# Editing a nanobody against a TonB C-terminal domain-containing protein

The target is a TonB C-terminal domain-containing protein from Roseomonas.

Target sequence: MRRHALALLALLPFLPPAARAQDVPRDPSAQLIDTLIHHIAPCRGDVPVPPDAVLEFEVQVDAAGRVLAVRPAYRRPPMRQELRPLYEDLRRALFDPRCGPLPLSRPQILLLNRSILVFYGSALRRS

Starting nanobody: EVQLVESGGGLVEAGGSLRLSCVASGLTLSSYNMAWFRQVPGQEREFVSHIVAGSGSTYYADSVKGRFTISRDNAKNAMYLQMNELKPDDTAVYYCAAELPPGLVTPDDEFYSFWGQGTQVTVSS

This is the structural model for those sequences.
């Protein structure tokens, strides 16, 4: 169901196509990742973070942002063995009730529940 | 300017194989989350496969697992979709898509910024 008014679309044909590109909203997934990293930081242990690390999770949350499940999401190739301690640290932090509920908007919760969460080591090291 | 150009579509009999290509210019393909989507006219776009920026991890929709393989060739700045054991239900326009990593693999096509023109795949019974 599209809720946008067709009258706005009819008025827009006289604008050059570049005006539509200027109205594209920011990617909400970038804000989601930053929010999660900063929010769970107090629940993380002192585990080394390789800068080239890429860690992938299936995370399920309820409508209030409470974490219901955290599972590894590696399909191919499998996770490097060196990353297992960092993976477990992040999994524990995500699931820790001291850092729950996650401070996500409803659109961010819907997005997270349909997506695979990817943490990059460079982003984790800045937190 | 970023451009994604698909090729390799065509008509094939059920049980056959095709390989789709997506060649990128204006971006370094291995630094982007890359995906294949497909669309039957009158239906919503459907997620097919994704390859993660950096790690190269691959993900597939359940309907194509075991039959389709996504890969990339960084030297050619290209992504491929090898499609085996094709079925009439695989008939669609196939699109490659790209997005800078925010760190999500998502079936939601609204979060991919760059799209190719599409290539038609028709599987006859």
């Amino acid at each position: 169901m599209r809720r946008h008014a067709l009258a706005l679309l009819a008025l827009l044909p006289f604008l050059p196509p570049a005006a539509r590109a200027q109205d594209v909203p920011r990617d909400p997934s970038a804000q989601l990742i930053d929010t999660l990293i900063h929010h769970i930081a107090p629940c993380r242990g002192d585990v080394p973070v390789p800068p080239d690390a890429v860690l992938e999770f299936e995370v399920q949350v309820d409508a209030a942002g409470r974490v219901l499940a955290v599972r590894p999401a590696y399909r191919r190739p499998p996770m490097r063995q060196e990353l297992r301690p960092l993976y477990e640290d992040l999994r524990r932090a995500l699931f820790d009730p001291r850092c729950g509920p996650l401070p996500l908007s409803r659109p961010q919760i819907l997005l997270l529940n349909r997506s695979i969460l990817v943490f990059y080591g460079s982003a984790l090291r800045r937190s | 300017e970023v451009q994604l150009v698909e090729s390799g579509g065509g008509l094939v009999e059920a049980g056959g194989s095709l390989r789709l290509s997506c060649v990128a210019s204006g971006l370094t393909l291995s630094s982007y989350n890359m995906a294949w989507f497909r669309q039957v006219p009158g239906q919503e776009r459907e997620f097919v496969s994704h390859i993660v920026a950096g790690s190269g991890s691959t993900y597939y929709a359940d309907s194509v697992k075991g039959r389709f393989t996504i890969s990339r060739d960084n030297a050619k700045n290209a992504m491929y979709l090898q499609m085996n054991e094709l079925k009439p239900d695989d008939t669609a326009v196939y699109y490659c898509a790209a997005e800078l990593p925010p760190g999500l693999v998502t079936p939601d096509d609204e979060f991919y910024s760059f799209w190719g023109q599409g290539t038609q795949v028709t599987v006859s019974s």

All structures and outcomes here are computational predictions about the interface, not measurements.

## CDR3 and the CDR2 tyrosine

For P102→N/G103→S/L104→Y in CDR3, predicted binding is far lower than for the starting design. Originally, the binder's P102 rests on target A30, G103 pairs backbones with target V118, and L104 sits among target S29, L111, S115 and L117. The variant cannot be placed reliably. Added bulk may disrupt this close fit, but no single edit can be blamed.

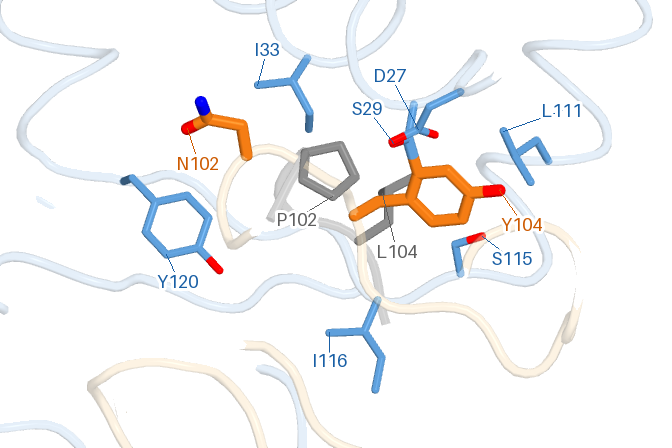
L104→Y and P102→N, with old side chains gray, new ones orange and target residues, including S29, L111 and S115, blue. Throughout, dashed lines are the polar contacts of just the one model drawn; the text follows the consensus of the predictions, so the two can differ.

Predicted affinity after V105→I is reduced. The binder's V105 lies against target I116 and hydrogen-bonds to it, backbone to backbone. Isoleucine adds just one carbon, and without a dependable pose for the variant, the contacts don't explain the loss.

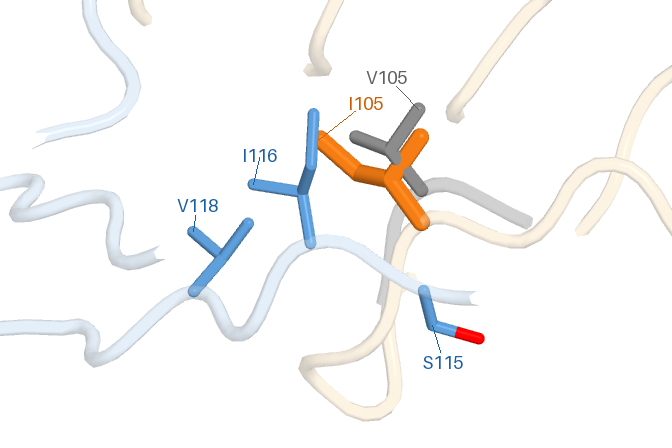
V105→I, overlaid on the earlier pose beside target S115, I116 and V118.

The S113→A variant is modelled to bind worse. Neither side chain at this CDR3 position touches the target consistently, and binder L104 even gains contact with target I33, so the cause is unclear.

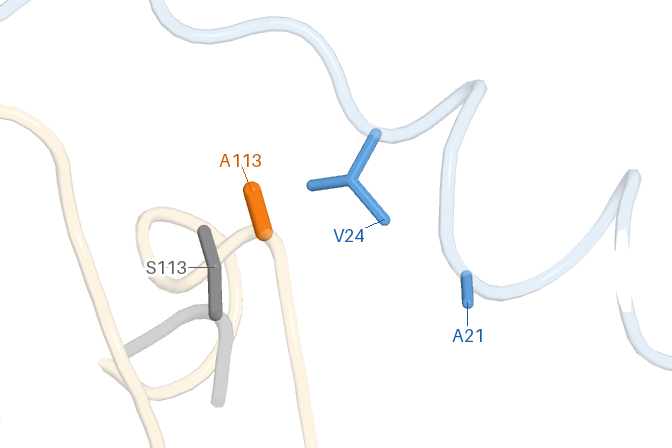
S113→A with target A21 and V24.

Given Y59→N, the variant is expected to fall far short of the running best, still the starting design. This CDR2 tyrosine hydrogen-bonds to target E56 and lies against target A73, R75 and I116. Asparagine is probably too small to span that patch, and no convincing pose emerges.

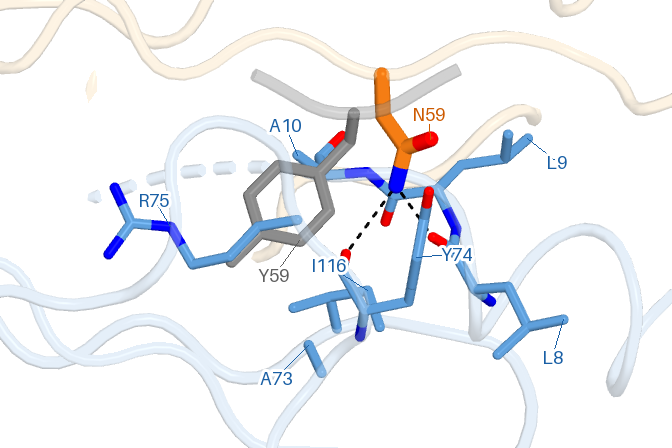
Y59→N with target residues including A73, Y74, R75 and I116.

## Around target D27 and V54

For E99→R/V105→I/S113→A, predicted binding is higher, making this the running best. In CDR3, E99 puts a negative charge beside target D27, whereas arginine forms a salt bridge with it. Binder I105 adds contact with target V118, and A113 meets target P25. As the pose shifts, binder L104 reaches target I33 and T106 loses its hydrogen bond to target S115. Since the other two edits each hurt alone, the charge reversal is a plausible contributor, though it isn't isolated.

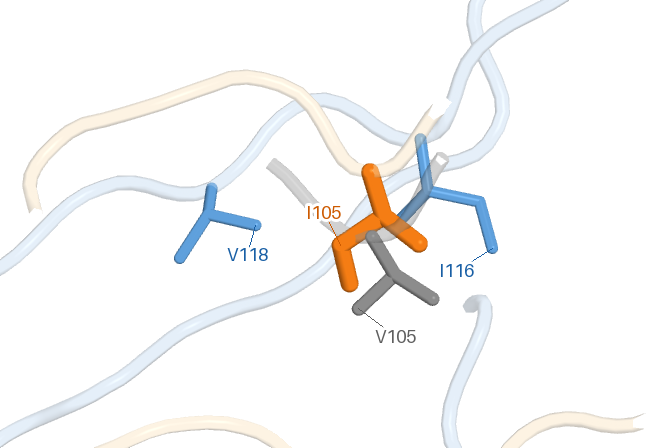
V105→I with target I116 and V118.

Computed affinity after S55→T/R99→F is sharply reduced. In CDR2, S55 touches target V54 and hydrogen-bonds to target E56, while binder R99 pairs with target D27. Threonine adds a branch and phenylalanine cannot form a salt bridge, but the pose is too uncertain to show which matters.

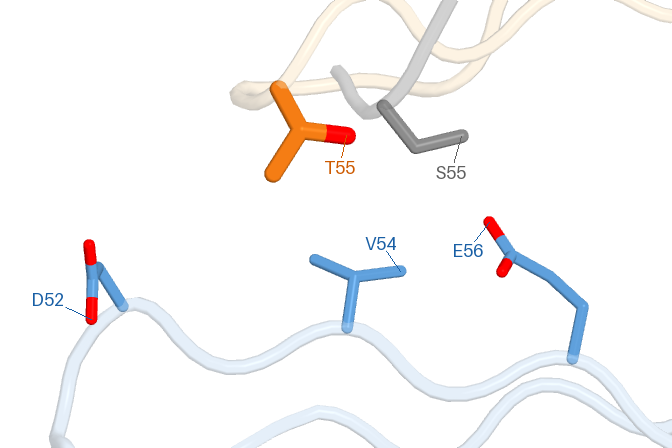
S55→T with target D52, V54 and E56.

The R99→I variant is predicted to bind about the same, so arginine stays. Isoleucine trades the salt bridge for simple contact with target D27, and binder T58 gains a hydrogen bond to the backbone of target R76. This suggests that avoiding an acid at binder position 99 matters more than supplying a positive charge.

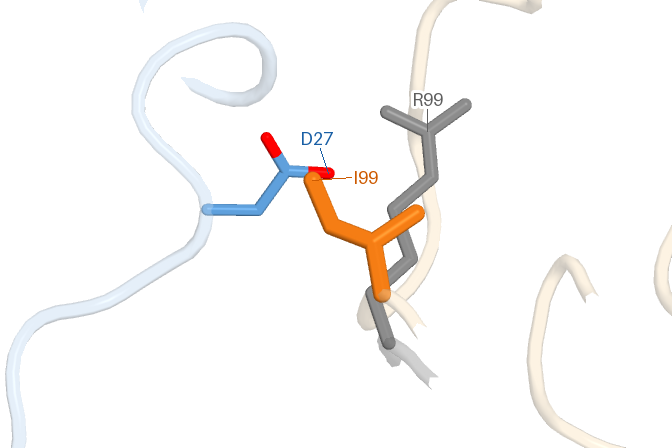
R99→I beside target D27.

Given S55→F/E110→Y/F114→G, the variant is expected to fall well below the running best. Phenylalanine cannot make the serine's hydrogen bond to target E56, and glycine removes the CDR3 ring resting on target V24. Binder E110 only grazes target A5 beforehand. With no trustworthy pose, these effects can't be separated.

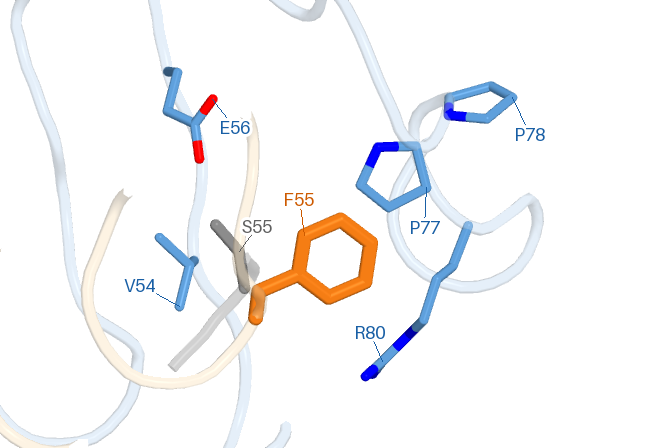
S55→F, overlaid on the earlier pose near target V54, E56 and P77.

## The middle and base of CDR3

For P101→H/I105→V, modelled binding is higher, and both edits carry forward. Binder P101 contacts target Y120, while histidine instead lies against target D27 and A30, where a polar ring may suit the nearby acid. The restored V105 keeps its backbone bond to target I116 but gives up target V118. The pose also shifts, parting binder P102 from target A30 and binder L104 from target I33. Either edit could be responsible for the gain.

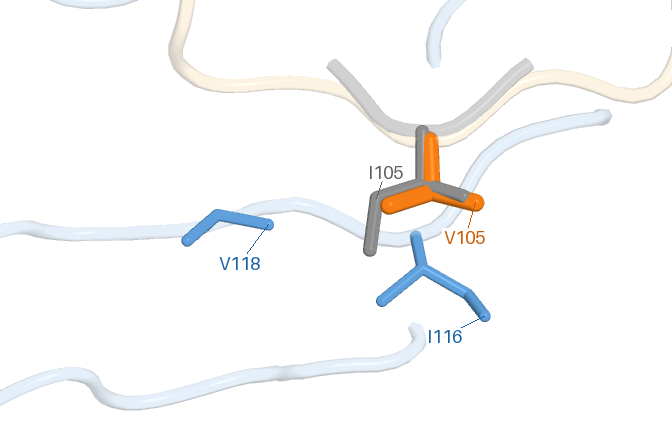
I105→V with target I116 and V118.

Predicted affinity after G103→V/Y112→L/A113→T is greatly reduced. Binder Y112 and A113 have no stable contacts in the running best, but G103 pairs backbones with target V118. Valine might obstruct that approach, although the other edits could alter the loop's shape, and the variant has no reliable placement.

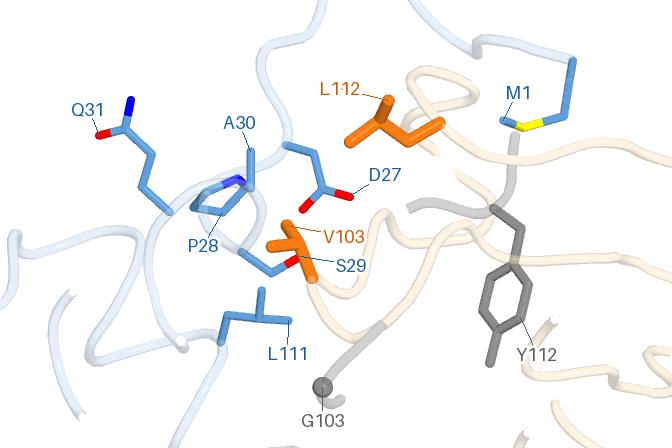
G103→V and Y112→L, overlaid on the earlier pose with target residues including D27, S29, A30 and L111.

The H101→V/A113→P variant is computed to bind worse. Valine loses the histidine's contacts with target D27 and A30, while proline picks up target V24. The new contact may not repay the loss, or proline may strain the base of the loop.

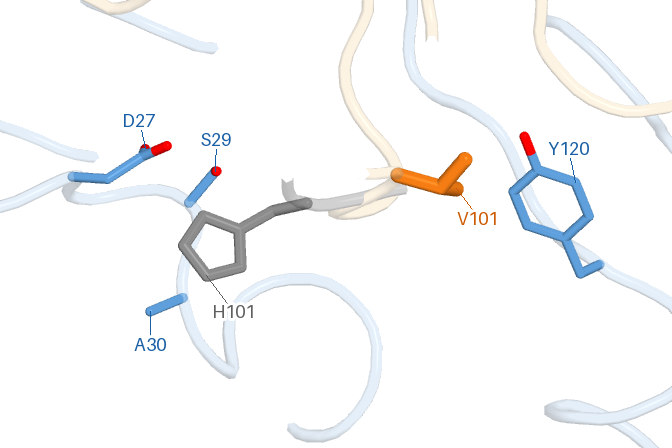
H101→V with target D27, S29, A30 and Y120.

Given E110→K, the variant is expected to roughly equal the running best, and the edit is not kept. The glutamate has no lasting contact, and lysine only brushes target Q22. Binder T106 and D108 gain packing against target L111 and R114, respectively, but the edited position seems too peripheral for its charge to matter much.

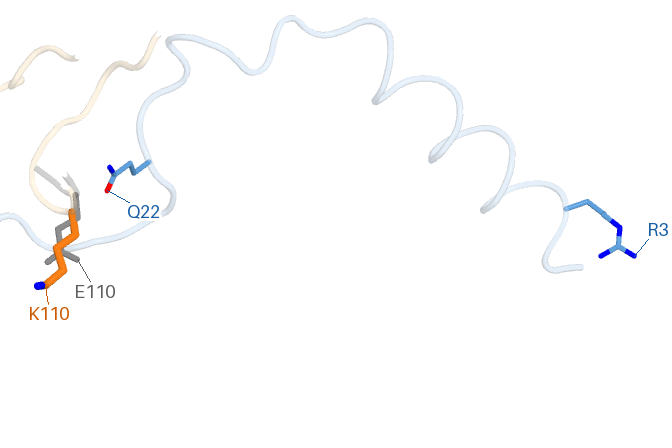
E110→K with target R3 and Q22.

## CDR2 and the target's L111 to I116 stretch

For G56→D, predicted binding is higher, giving a new running best. This CDR2 glycine skims target R76, and aspartate makes only glancing contact with target R76 and P77. Elsewhere, binder T58 gains a hydrogen bond to the target R76 backbone, and T106 settles against target L111. An acid may suit the nearby arginines or steady the loop, but no direct salt bridge explains the gain.

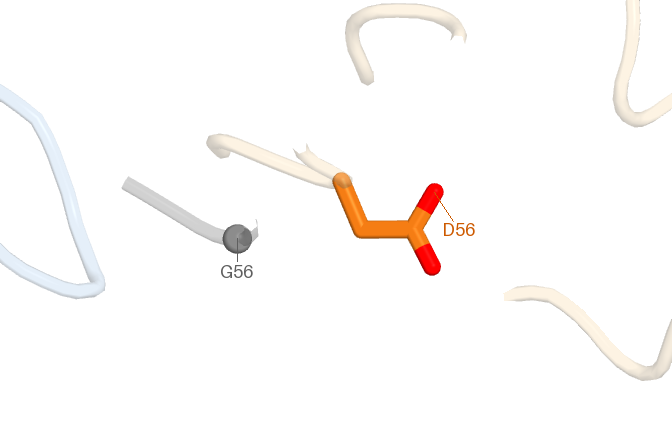
G56→D, with no target residue close enough to be drawn.

Modelled affinity after T58→N/L104→Y is much reduced. Binder N58 still hydrogen-bonds to target R76 but loses the backbone-to-backbone pairing. Binder Y104 keeps target L111 and S115 while exchanging target L32 for S29 and L117. The pose moves, breaking contacts from binder N33, S57 and F111 to target Y120, R75 and D27, respectively. Both variants carrying Y104 fare badly, hinting that the ring is too large, though neither tests it alone.

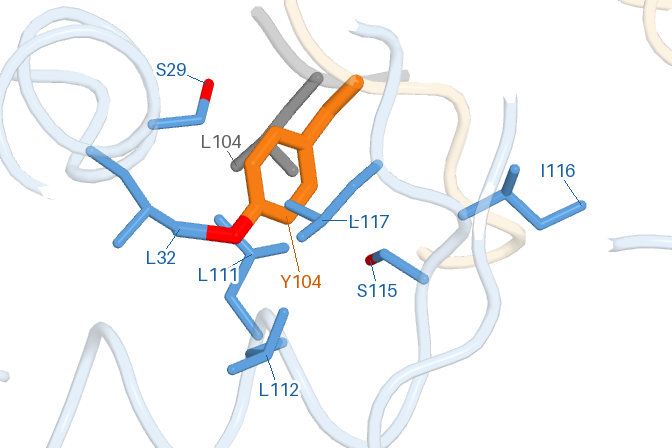
L104→Y among target S29, L32, L111, S115 and L117.

The V52→A/S55→Y variant is predicted to bind far worse. In CDR2, alanine loses the valine's packing against target E56 and V118, and tyrosine keeps target V54 but drops the hydrogen bond to target E56. Binder S57 and Y59 also lose packing along target A73 to R75, so the pair of edits seems to loosen the wider loop.

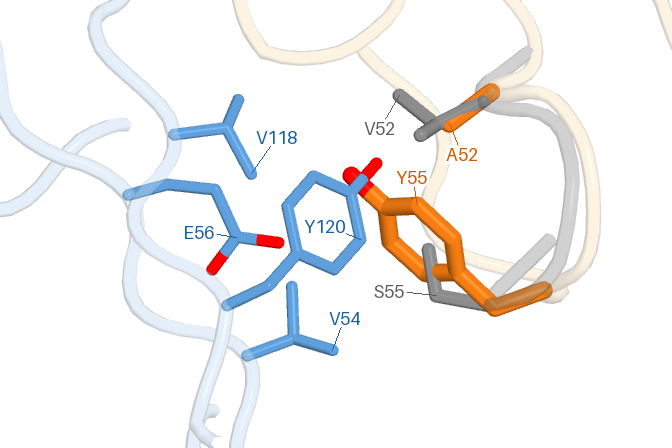
S55→Y and V52→A, with the old binder overlaid on the new pose near target V54, E56, V118 and Y120.

Given D108→G, the variant is expected to trail the running best by a wide margin. The CDR3 aspartate forms a salt bridge with target R114, which glycine hardly reaches, and binder T106 loses its hydrogen bond to target S115. Binder E110 takes over the salt bridge without rescuing the design, so the acid's exact placement probably matters. Glycine may also make the loop too flexible.

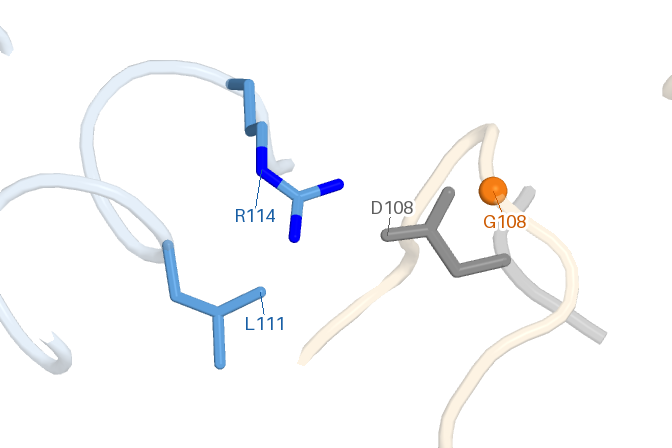
D108→G with target L111 and R114.

For T58→E/Y59→R, computed binding is about steady, and neither edit is kept. The new glutamate preserves backbone pairing with target R76 but loses threonine's additional hydrogen bond. Arginine keeps target I116 and gives up the tyrosine's contacts with target E56 and A73 to R75, while binder S57 loses its hydrogen bond to target R75. A new salt bridge from binder R59 to the target's own E58 may compensate.

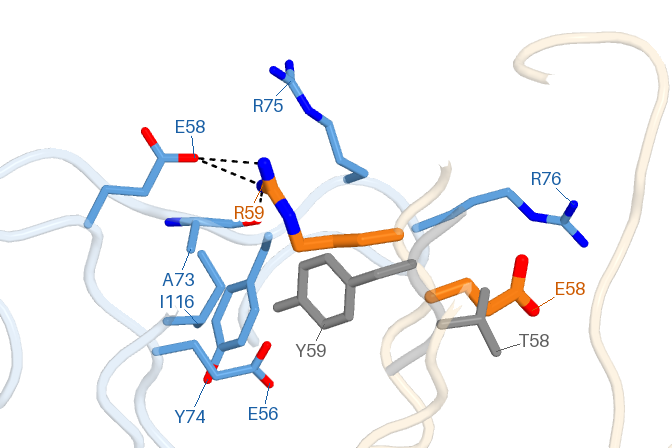
Y59→R and T58→E with target residues including E56, E58, R76 and I116.

Predicted affinity after Y59→L is reduced. Leucine still touches target I116, but it has no hydroxyl for target E56 and no longer covers target A73 to R75. Binder S57 and T58 also lose hydrogen bonds to target R75 and R76. Hydrophobic contact apparently does only part of the tyrosine's job.

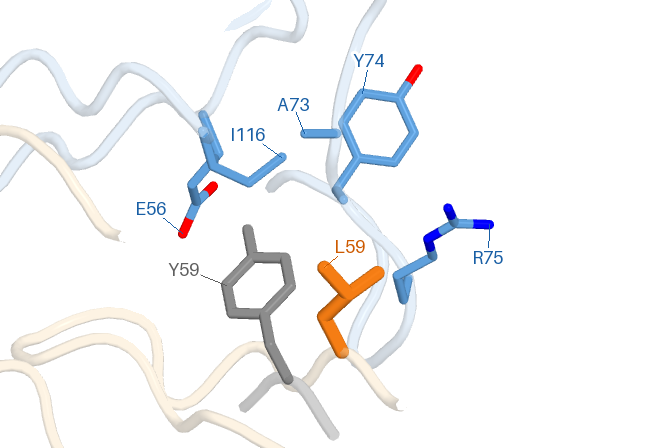
Y59→L with target E56, A73, Y74, R75 and I116.

## The whole interface

The overall best design carries G56→D/E99→R/P101→H/S113→A. It is predicted to bind far better than the start, with moderate confidence in the modelled interface.

Final nanobody: EVQLVESGGGLVEAGGSLRLSCVASGLTLSSYNMAWFRQVPGQEREFVSHIVAGSDSTYYADSVKGRFTISRDNAKNAMYLQMNELKPDDTAVYYCAARLHPGLVTPDDEFYAFWGQGTQVTVSS

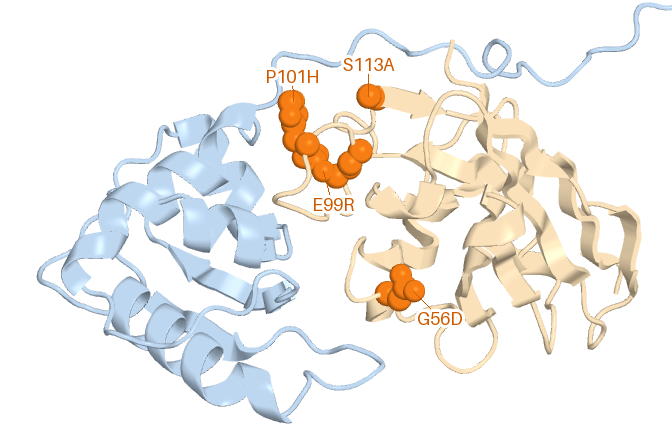
The final complex, with the target pale blue, the binder pale orange and side chains that differ from the start as orange spheres.

The predictions favor a CDR3 that pairs its backbone with target V118 and I116 through G103 and V105, with L104 tucked against target L32, L111 and S115. Variants with more bulk at 103 or 104 fare badly, though always alongside other edits. Keep binder D108 for target R114. Opposite target D27, the models prefer arginine or isoleucine at 99 to an acid, and histidine at 101 is part of a favorable pair of edits.

In CDR2, they favor V52 and a small, hydrogen-bonding S55 near target E56, aspartate at binder position 56, and backbone pairing from position 58 to target R76. Position 59 appears to need both reach and a polar group: tyrosine serves, as does arginine alongside T58→E, while leucine and asparagine are best avoided. Binder position 110 tolerates either charge, and A113 shows no benefit on its own.